Engineer: A valine sits on a helix among acidic residues, a hydrophobic spot in otherwise rather polar surroundings. It marks our site on an acetyltransferase (GNAT) family protein from Halobacteria, and the binder is a nanobody.

The target sequence is: MTERQADDRNGTNDRDEADDENEATGECETGENEPEHTVVAATMAELDALVDLWLALASDQREAGSHLRVEPNAQVVRDRLAEGIVSEEVFLARVRPTKDAPPGEASSGDDPVGFVLVSRERGSYERDADRGFVDALFVQPGARGRGIGSSLLDRGERRLAAAGVDVVGIEAMASNVDARRLYRRRGYELHRVELEKKLPDR

The starting nanobody is: QVQLAESGGGLVQPGGSLRLSCSASGGFDNFIYAGWYRQAPGKQRELVASILLKDPSITNYADSVKGRFTISRDNVEKRVYLEMNNLKPEDTAVYYCNALDSSRDYWGQGTQVTVSS

Predicted structure:
Amino acid sequence: MTERQADDRNGTNDRDEADDENEATGECETGENEPEHTVVAATMAELDALVDLWLALASDQREAGSHLRVEPNAQVVRDRLAEGIVSEEVFLARVRPTKDAPPGEASSGDDPVGFVLVSRERGSYERDADRGFVDALFVQPGARGRGIGSSLLDRGERRLAAAGVDVVGIEAMASNVDARRLYRRRGYELHRVELEKKLPDR
Amino acid sequence: QVQLAESGGGLVQPGGSLRLSCSASGGFDNFIYAGWYRQAPGKQRELVASILLKDPSITNYADSVKGRFTISRDNVEKRVYLEMNNLKPEDTAVYYCNALDSSRDYWGQGTQVTVSS
Repeated sequence: MTERQADDRNGTNDRDEADDENEATGECETGENEPEHTVVAATMAELDALVDLWLALASDQREAGSHLRVEPNAQVVRDRLAEGIVSEEVFLARVRPTKDAPPGEASSGDDPVGFVLVSRERGSYERDADRGFVDALFVQPGARGRGIGSSLLDRGERRLAAAGVDVVGIEAMASNVDARRLYRRRGYELHRVELEKKLPDR
Repeated sequence: QVQLAESGGGLVQPGGSLRLSCSASGGFDNFIYAGWYRQAPGKQRELVASILLKDPSITNYADSVKGRFTISRDNVEKRVYLEMNNLKPEDTAVYYCNALDSSRDYWGQGTQVTVSS
């Protein structure tokens, strides 16, 4: 089972999800309507950067109790991301460079700060709805609180809708209350609960 | 050391066809992805077509070439092809084969395609 996570921990996500009604956020001083970040389809040029973001996501999930190891799965993740890029199922976010950045310094505007990976449900069973999933959603800690997670999620949802998906699922670690709050604000409702029990040592 | 080599470029009239071929010195068995990129003078390199080598039914195309170009893999001849039909002057560029294995990104030297009357 591929692990899914959201790290947009913005307590004011409702303002970001409500779109551009907050014109006073004017983080771009060159124009009131110029966005502070962009979301685009990933290409193979970003594959290695996306693997690094996935490894950061997996590390966060390990701290939350995930059983998924990090480094041993890097190649499997790289293969999955390459497939997703060819299928147009991976989107990434970049922040605009600030005017105060020193010349010649490495710019976070060129490196992605977050990504989303989506997929369509596959399987042998006939169902009454076409389902899709947000398999991974991650925003670097330094870029959180800026609506980027919501923008990534919106882009992935629109991709799935264009493919004919009727319902979208996402999973979060039970302890990730911020992610679960974001998803509830975005209209996600509990559908299935996973429980686990550690068995006695032999 | 893996080497990618392109062939099949040349001069063709508008509406004509070409088939580009890319070979890898050890074949493509250890690669996860192959793609064709192009670069016209004064422009940035752009993706033309891509294929997932583990499942060659998974392909992608630039909007400007959809319906005219086809990427494919031939395991017997160990090649990746780009079939280009209904060629237009704006398709004029150097075409590069690109492929990725588990650790590296490989590029061919490029082959010129010129569409002119």

How do they meet?

Analyst: Every structure and effect on binding here comes from computation, with no experiment behind it. Numbering is sequential along each chain and follows no antibody scheme.

That valine is the target's Val86. The nanobody's Tyr33, in CDR1, rests against it and Met44. In CDR2, Ile58 lies against the target's Glu83 and Val86, Leu52 contacts Glu83, and Lys54 forms a salt bridge with Asp79. Framework residue Asn60 meets the target's Val86 and Glu88, hydrogen bonding to the latter. In CDR3, Asp101 and Ser102 make backbone hydrogen bonds to the target's Arg78.

Engineer: All edits are to the nanobody. What does tyrosine 33 to histidine do?

Analyst: Predicted binding is weaker. Tyrosine spans the target's Met44 and Val86, whereas the histidine design cannot be placed with confidence. A smaller, more polar ring probably covers these hydrophobic side chains less well.

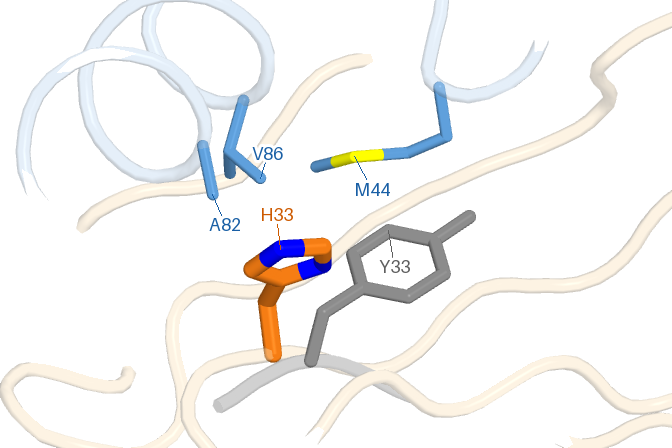
Tyrosine 33 to histidine, with the old side chain gray, the new one orange, and target residues Met44, Ala82 and Val86 blue. In every panel, a dashed line is a polar contact in that particular model; the text counts only contacts that most of the models share.

Engineer: And next door in CDR1, isoleucine 32 to leucine?

Analyst: That is predicted to impair binding. Ile32 only grazes the target's Arg78, Asp79 and Ala82, yet with leucine the complex has no reliable arrangement. Such light contacts do not explain the loss.

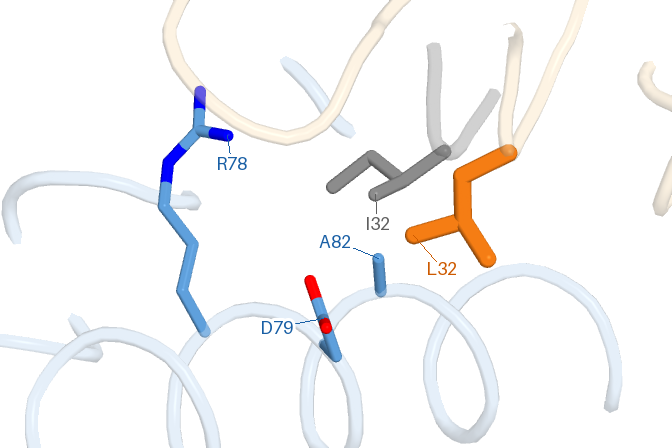
Isoleucine 32 to leucine, beside target residues Arg78, Asp79 and Ala82.

Engineer: How about isoleucine 58 to serine, in CDR2?

Analyst: The modelled interface deteriorates. Isoleucine lies against the target's Glu83 and Val86, and the serine design's position is uncertain. A short, polar side chain presumably cannot supply the same nonpolar surface.

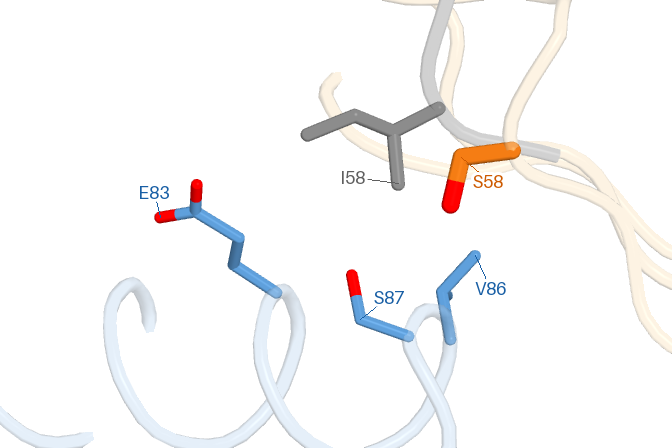
Isoleucine 58 to serine, with target residues Glu83, Val86 and Ser87.

Engineer: What happens with isoleucine 32 to phenylalanine?

Analyst: It is a predicted loss. The light touch of Ile32 on the target's Arg78, Asp79 and Ala82 gives way to a design with no dependable placement. The ring may be too bulky here, though that is only an inference.

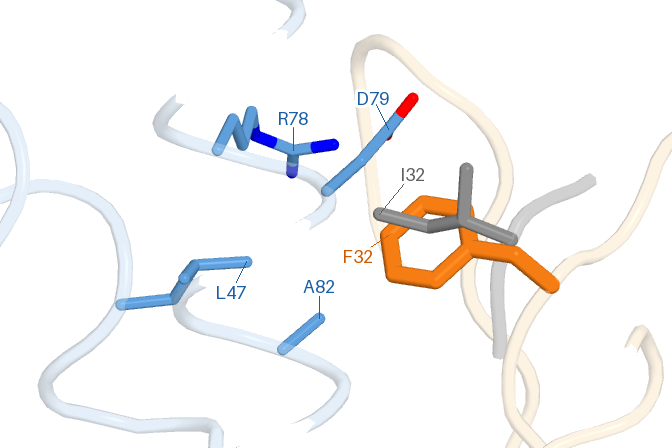
Isoleucine 32 to phenylalanine, with target residues Leu47, Arg78, Asp79 and Ala82.

Engineer: And a smaller side chain, isoleucine 32 to valine?

Analyst: This edit is predicted to diminish binding too. Valine keeps isoleucine's branching near the backbone but lacks one carbon, and it is unclear where the nanobody then sits. Ile32 may help shape CDR1 despite its faint contact with the target helix. The starting design remains the running best.

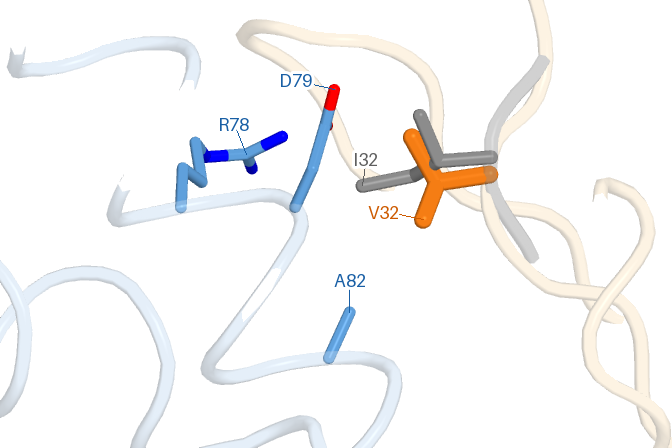
Isoleucine 32 to valine, near target residues Arg78, Asp79 and Ala82.

Engineer: In CDR3, what comes of arginine 104 to glycine?

Analyst: Predicted binding is stronger, and this design becomes the running best. Both residues merely brush the target's Arg78, and the nanobody's Ser102 loses its backbone hydrogen bond to that arginine, so no new contact accounts for the gain. Removing a positive charge near Arg78 may ease repulsion, or glycine may let the loop settle more comfortably.

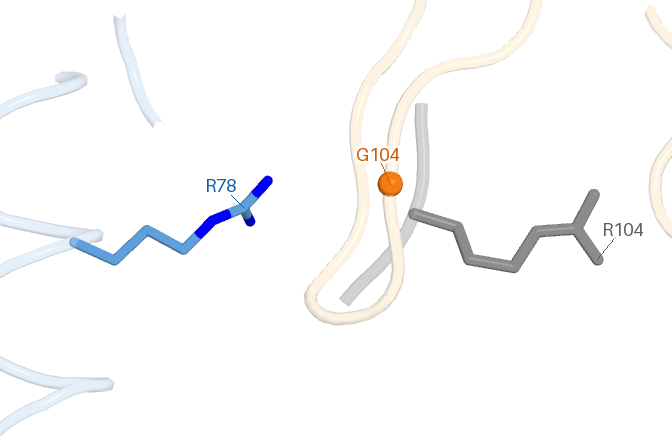
Arginine 104 to glycine, with target residue Arg78.

Engineer: With Gly104 carried forward, what about serine 102 to glycine?

Analyst: Predicted binding is about the same, so serine stays. It now only skims the target's Gln75 and Arg78, and glycine skims Arg78 alone. The serine side chain seems to contribute little.

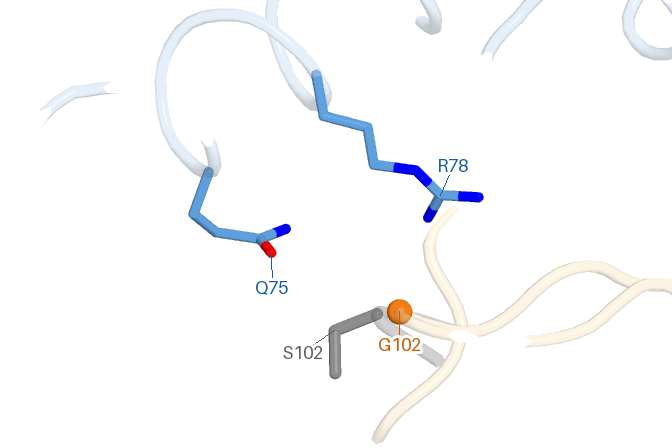
Serine 102 to glycine, with target residues Gln75 and Arg78.

Engineer: How does serine 50 to asparagine fare, in CDR2?

Analyst: It is predicted to impair binding. Ser50 just reaches the target's Val86, while the asparagine design has no trustworthy fit against the target. That leaves the cause unclear, and the edit is dropped.

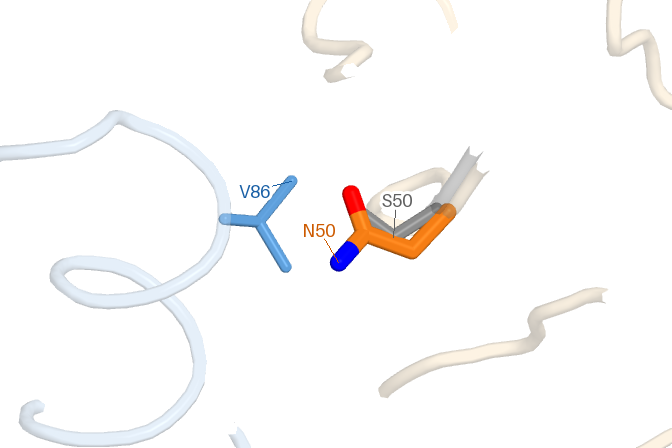
Serine 50 to asparagine, beside target residue Val86.

Engineer: What about tyrosine 33 to isoleucine?

Analyst: That brings a large predicted loss. With tyrosine no longer covering the target's Met44 and Val86, no convincing complex emerges. Isoleucine is hydrophobic, so that property alone appears insufficient. The reach and flat face of the tyrosine ring probably matter.

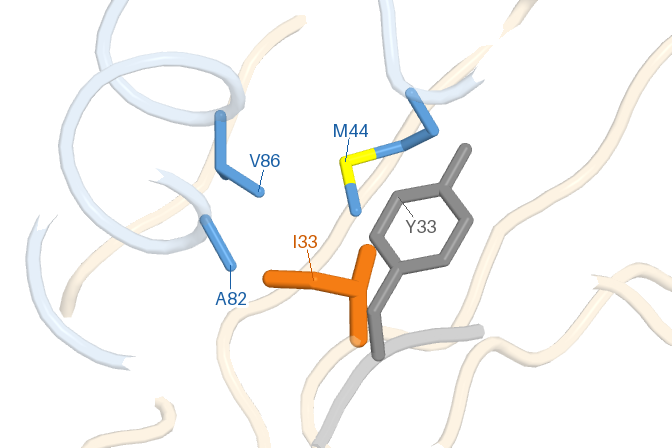
Tyrosine 33 to isoleucine, with target residues Met44, Ala82 and Val86.

Engineer: And serine 50 to aspartate?

Analyst: The modelled interface improves, and Asp50 joins Gly104 in the running best. Where serine hardly meets the target's Val86, aspartate sits firmly against it. Extra reach cannot be the whole reason, since asparagine is nearly the same size and gives a predicted loss. Aspartate's charge or hydrogen bonding may suit the neighbouring nanobody residues, but the contacts do not settle this.

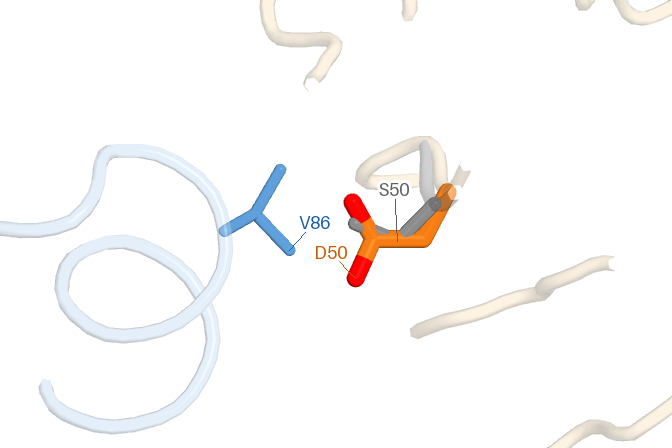
Serine 50 to aspartate, beside target residue Val86.

Engineer: On that design, what does leucine 52 to isoleucine do?

Analyst: It is predicted to boost binding, making a new running best. Leu52 by now contacts the target's Ala82 and Glu83, and isoleucine keeps both while adding Val86. Moving the branch closer to the backbone seems to fit CDR2 better to this helix face. The nanobody's Lys54 loses its salt bridge to the target's Asp79, which suggests that the added packing outweighs that pairing.

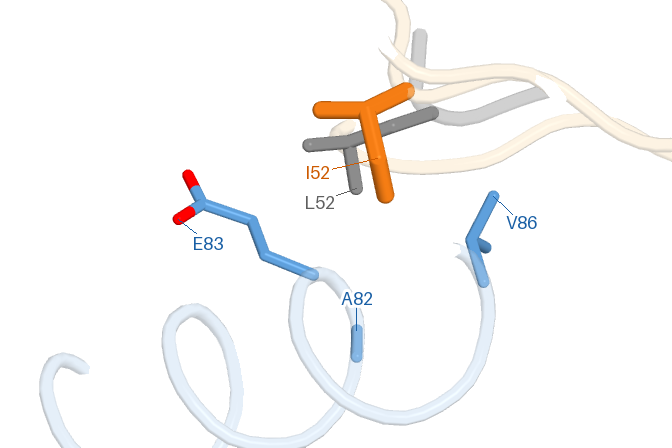
Leucine 52 to isoleucine, with target residues Ala82, Glu83 and Val86.

Engineer: With Asp50, Ile52 and Gly104 in place, how does isoleucine 32 to leucine behave?

Analyst: This time predicted binding is essentially unchanged. Ile32 now rests on the target's Asp79. Leucine contacts Asp79 and Ala82, and the nanobody's Lys54 regains its salt bridge, without a net benefit. The same edit is a predicted loss in the starting design, so a better anchored interface may be more forgiving. The running best keeps Ile32.

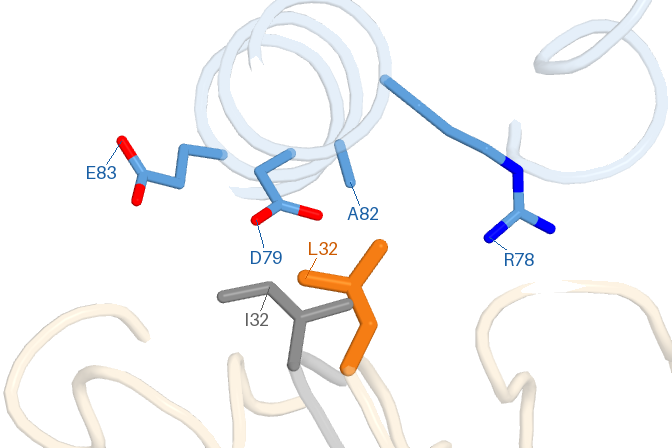
Isoleucine 32 to leucine, with target residues Arg78, Asp79, Ala82 and Glu83.

Engineer: Back in CDR3, what about aspartate 101 to serine?

Analyst: The modelled interface holds steady, and the edit is not kept. Serine makes the same backbone hydrogen bond to the target's Arg78 as aspartate. A backbone bond can survive a change of side chain, and the negative charge appears dispensable.

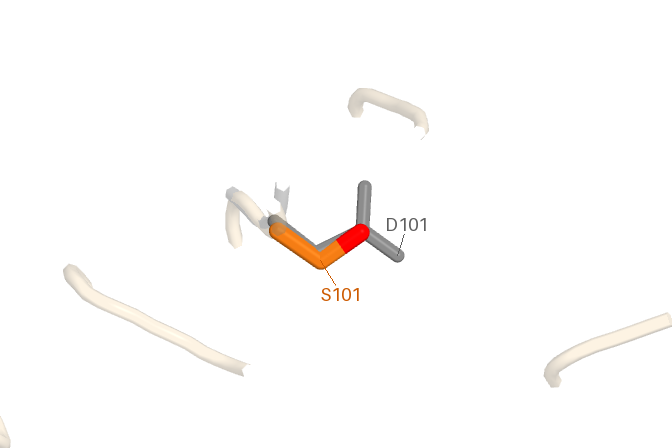
Aspartate 101 to serine, with no target residue close enough to be drawn.

Engineer: And aspartate 101 to glutamine?

Analyst: There is no clear predicted gain or loss. The backbone bond to the target's Arg78 persists. Elsewhere, the nanobody's Leu100 comes against the target's Met44, and its Ser102 recovers a backbone hydrogen bond to Arg78. These additions bring no evident advantage, so Asp101 stays.

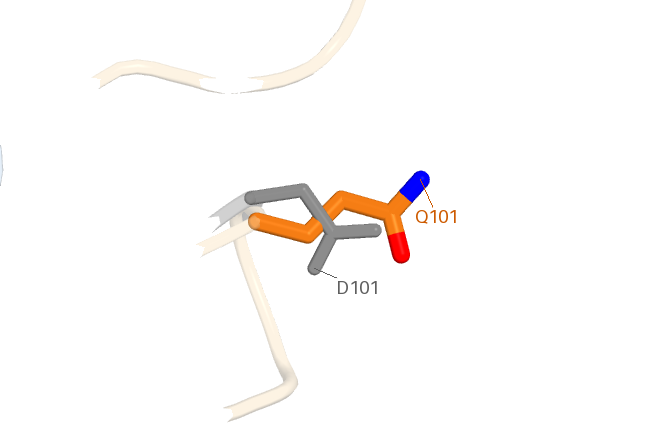
Aspartate 101 to glutamine, with no target residue near enough to appear.

Engineer: What is the effect of tyrosine 33 to leucine?

Analyst: Predicted binding is far weaker. Tyr33 still bridges the target's Met44 and Val86 in the running best, and the leucine design cannot be positioned reliably. As with isoleucine, a shorter aliphatic side chain seems a poor substitute for the broad aromatic ring.

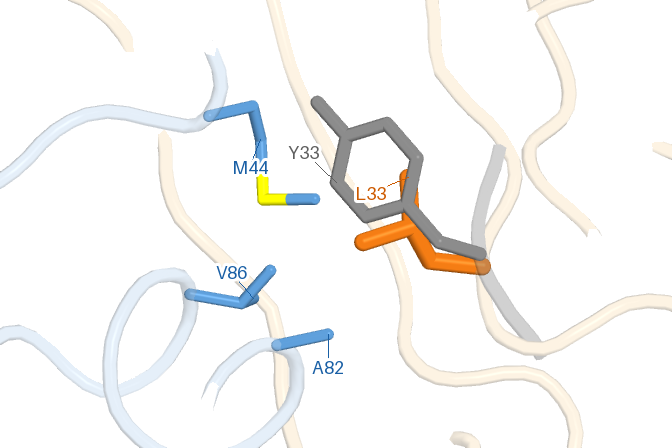
Tyrosine 33 to leucine, with target residues Met44, Ala82 and Val86.

Engineer: How about isoleucine 58 to lysine?

Analyst: The modelled interface deteriorates sharply. Ile58 presses on the target's Val86, while the lysine design yields no credible binding geometry. A positive charge might look attractive near the target's Glu83, but the serine and lysine results together suggest that this position needs hydrophobic packing.

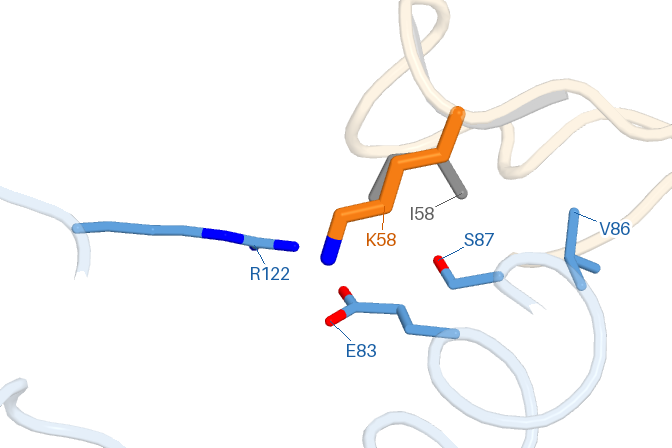
Isoleucine 58 to lysine, laid onto the earlier design's pose, with target residues Glu83, Val86, Ser87 and Arg122.

Engineer: And serine 102 to glutamate?

Analyst: Predicted binding stays roughly level, so the running best is unchanged. Serine only brushes the target's Gln75 and Arg78. Glutamate lies against Gln75 and makes a backbone hydrogen bond to Arg78, and the salt bridge from the nanobody's Lys54 to the target's Asp79 returns. Again, added contacts along this stretch of the helix seem to count for little.

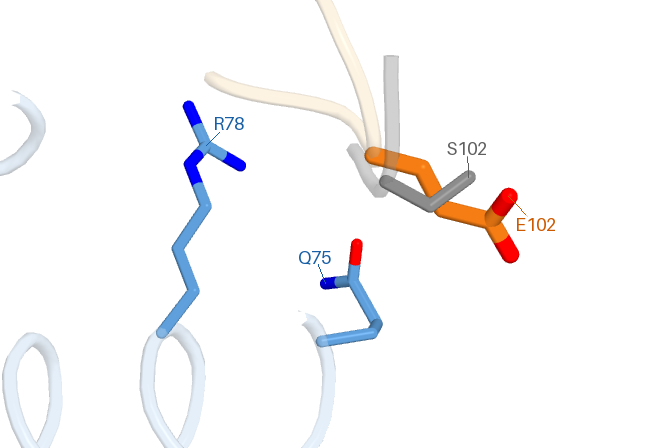
Serine 102 to glutamate, with target residues Gln75 and Arg78.

Engineer: Which design is best overall?

Analyst: The one combining arginine 104 to glycine, serine 50 to aspartate and leucine 52 to isoleucine. Its predicted binding is far stronger than the starting design's, and its interface is modelled with confidence.

Its sequence is: QVQLAESGGGLVQPGGSLRLSCSASGGFDNFIYAGWYRQAPGKQRELVADIILKDPSITNYADSVKGRFTISRDNVEKRVYLEMNNLKPEDTAVYYCNALDSSGDYWGQGTQVTVSS

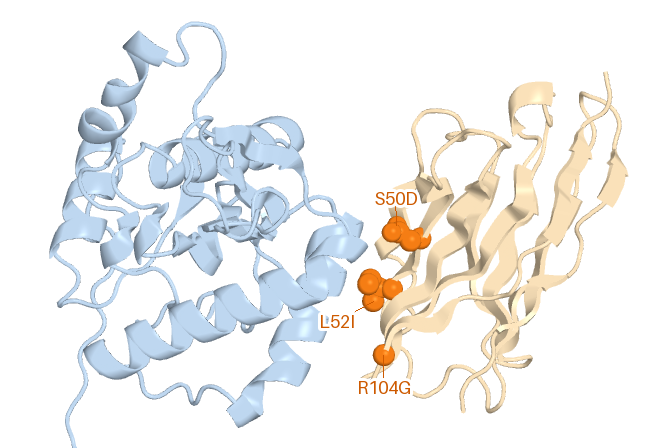
The whole final complex, with the target pale blue, the nanobody pale orange, and side chains that differ from the start as orange spheres.

Engineer: So what does this target want from a binder?

Analyst: The predictions favor close packing around the target's Val86, supplied by the nanobody's Tyr33, Asp50, Ile52, Ile58 and Asn60. They prefer tyrosine at 33, where it also covers the target's Met44, and hydrophobic, branched isoleucine at 52 and 58. At 50 they favor aspartate over serine or asparagine. Asn60 also hydrogen bonds to the target's Glu88, although no edit tests its importance.

Near the target's Arg78, they favor glycine over arginine at nanobody position 104. Position 101 keeps its backbone hydrogen bond with each side chain tried, and 102 is tolerant too. Isoleucine is the safest choice at 32, against the target's Asp79, with leucine matching it only in the improved design.

They argue against histidine or aliphatic replacements at 33, serine or lysine at 58, and phenylalanine or valine at 32. Although the site is acidic, designs that restore the salt bridge to the target's Asp79 show no predicted gain, so the fit around Val86 deserves priority.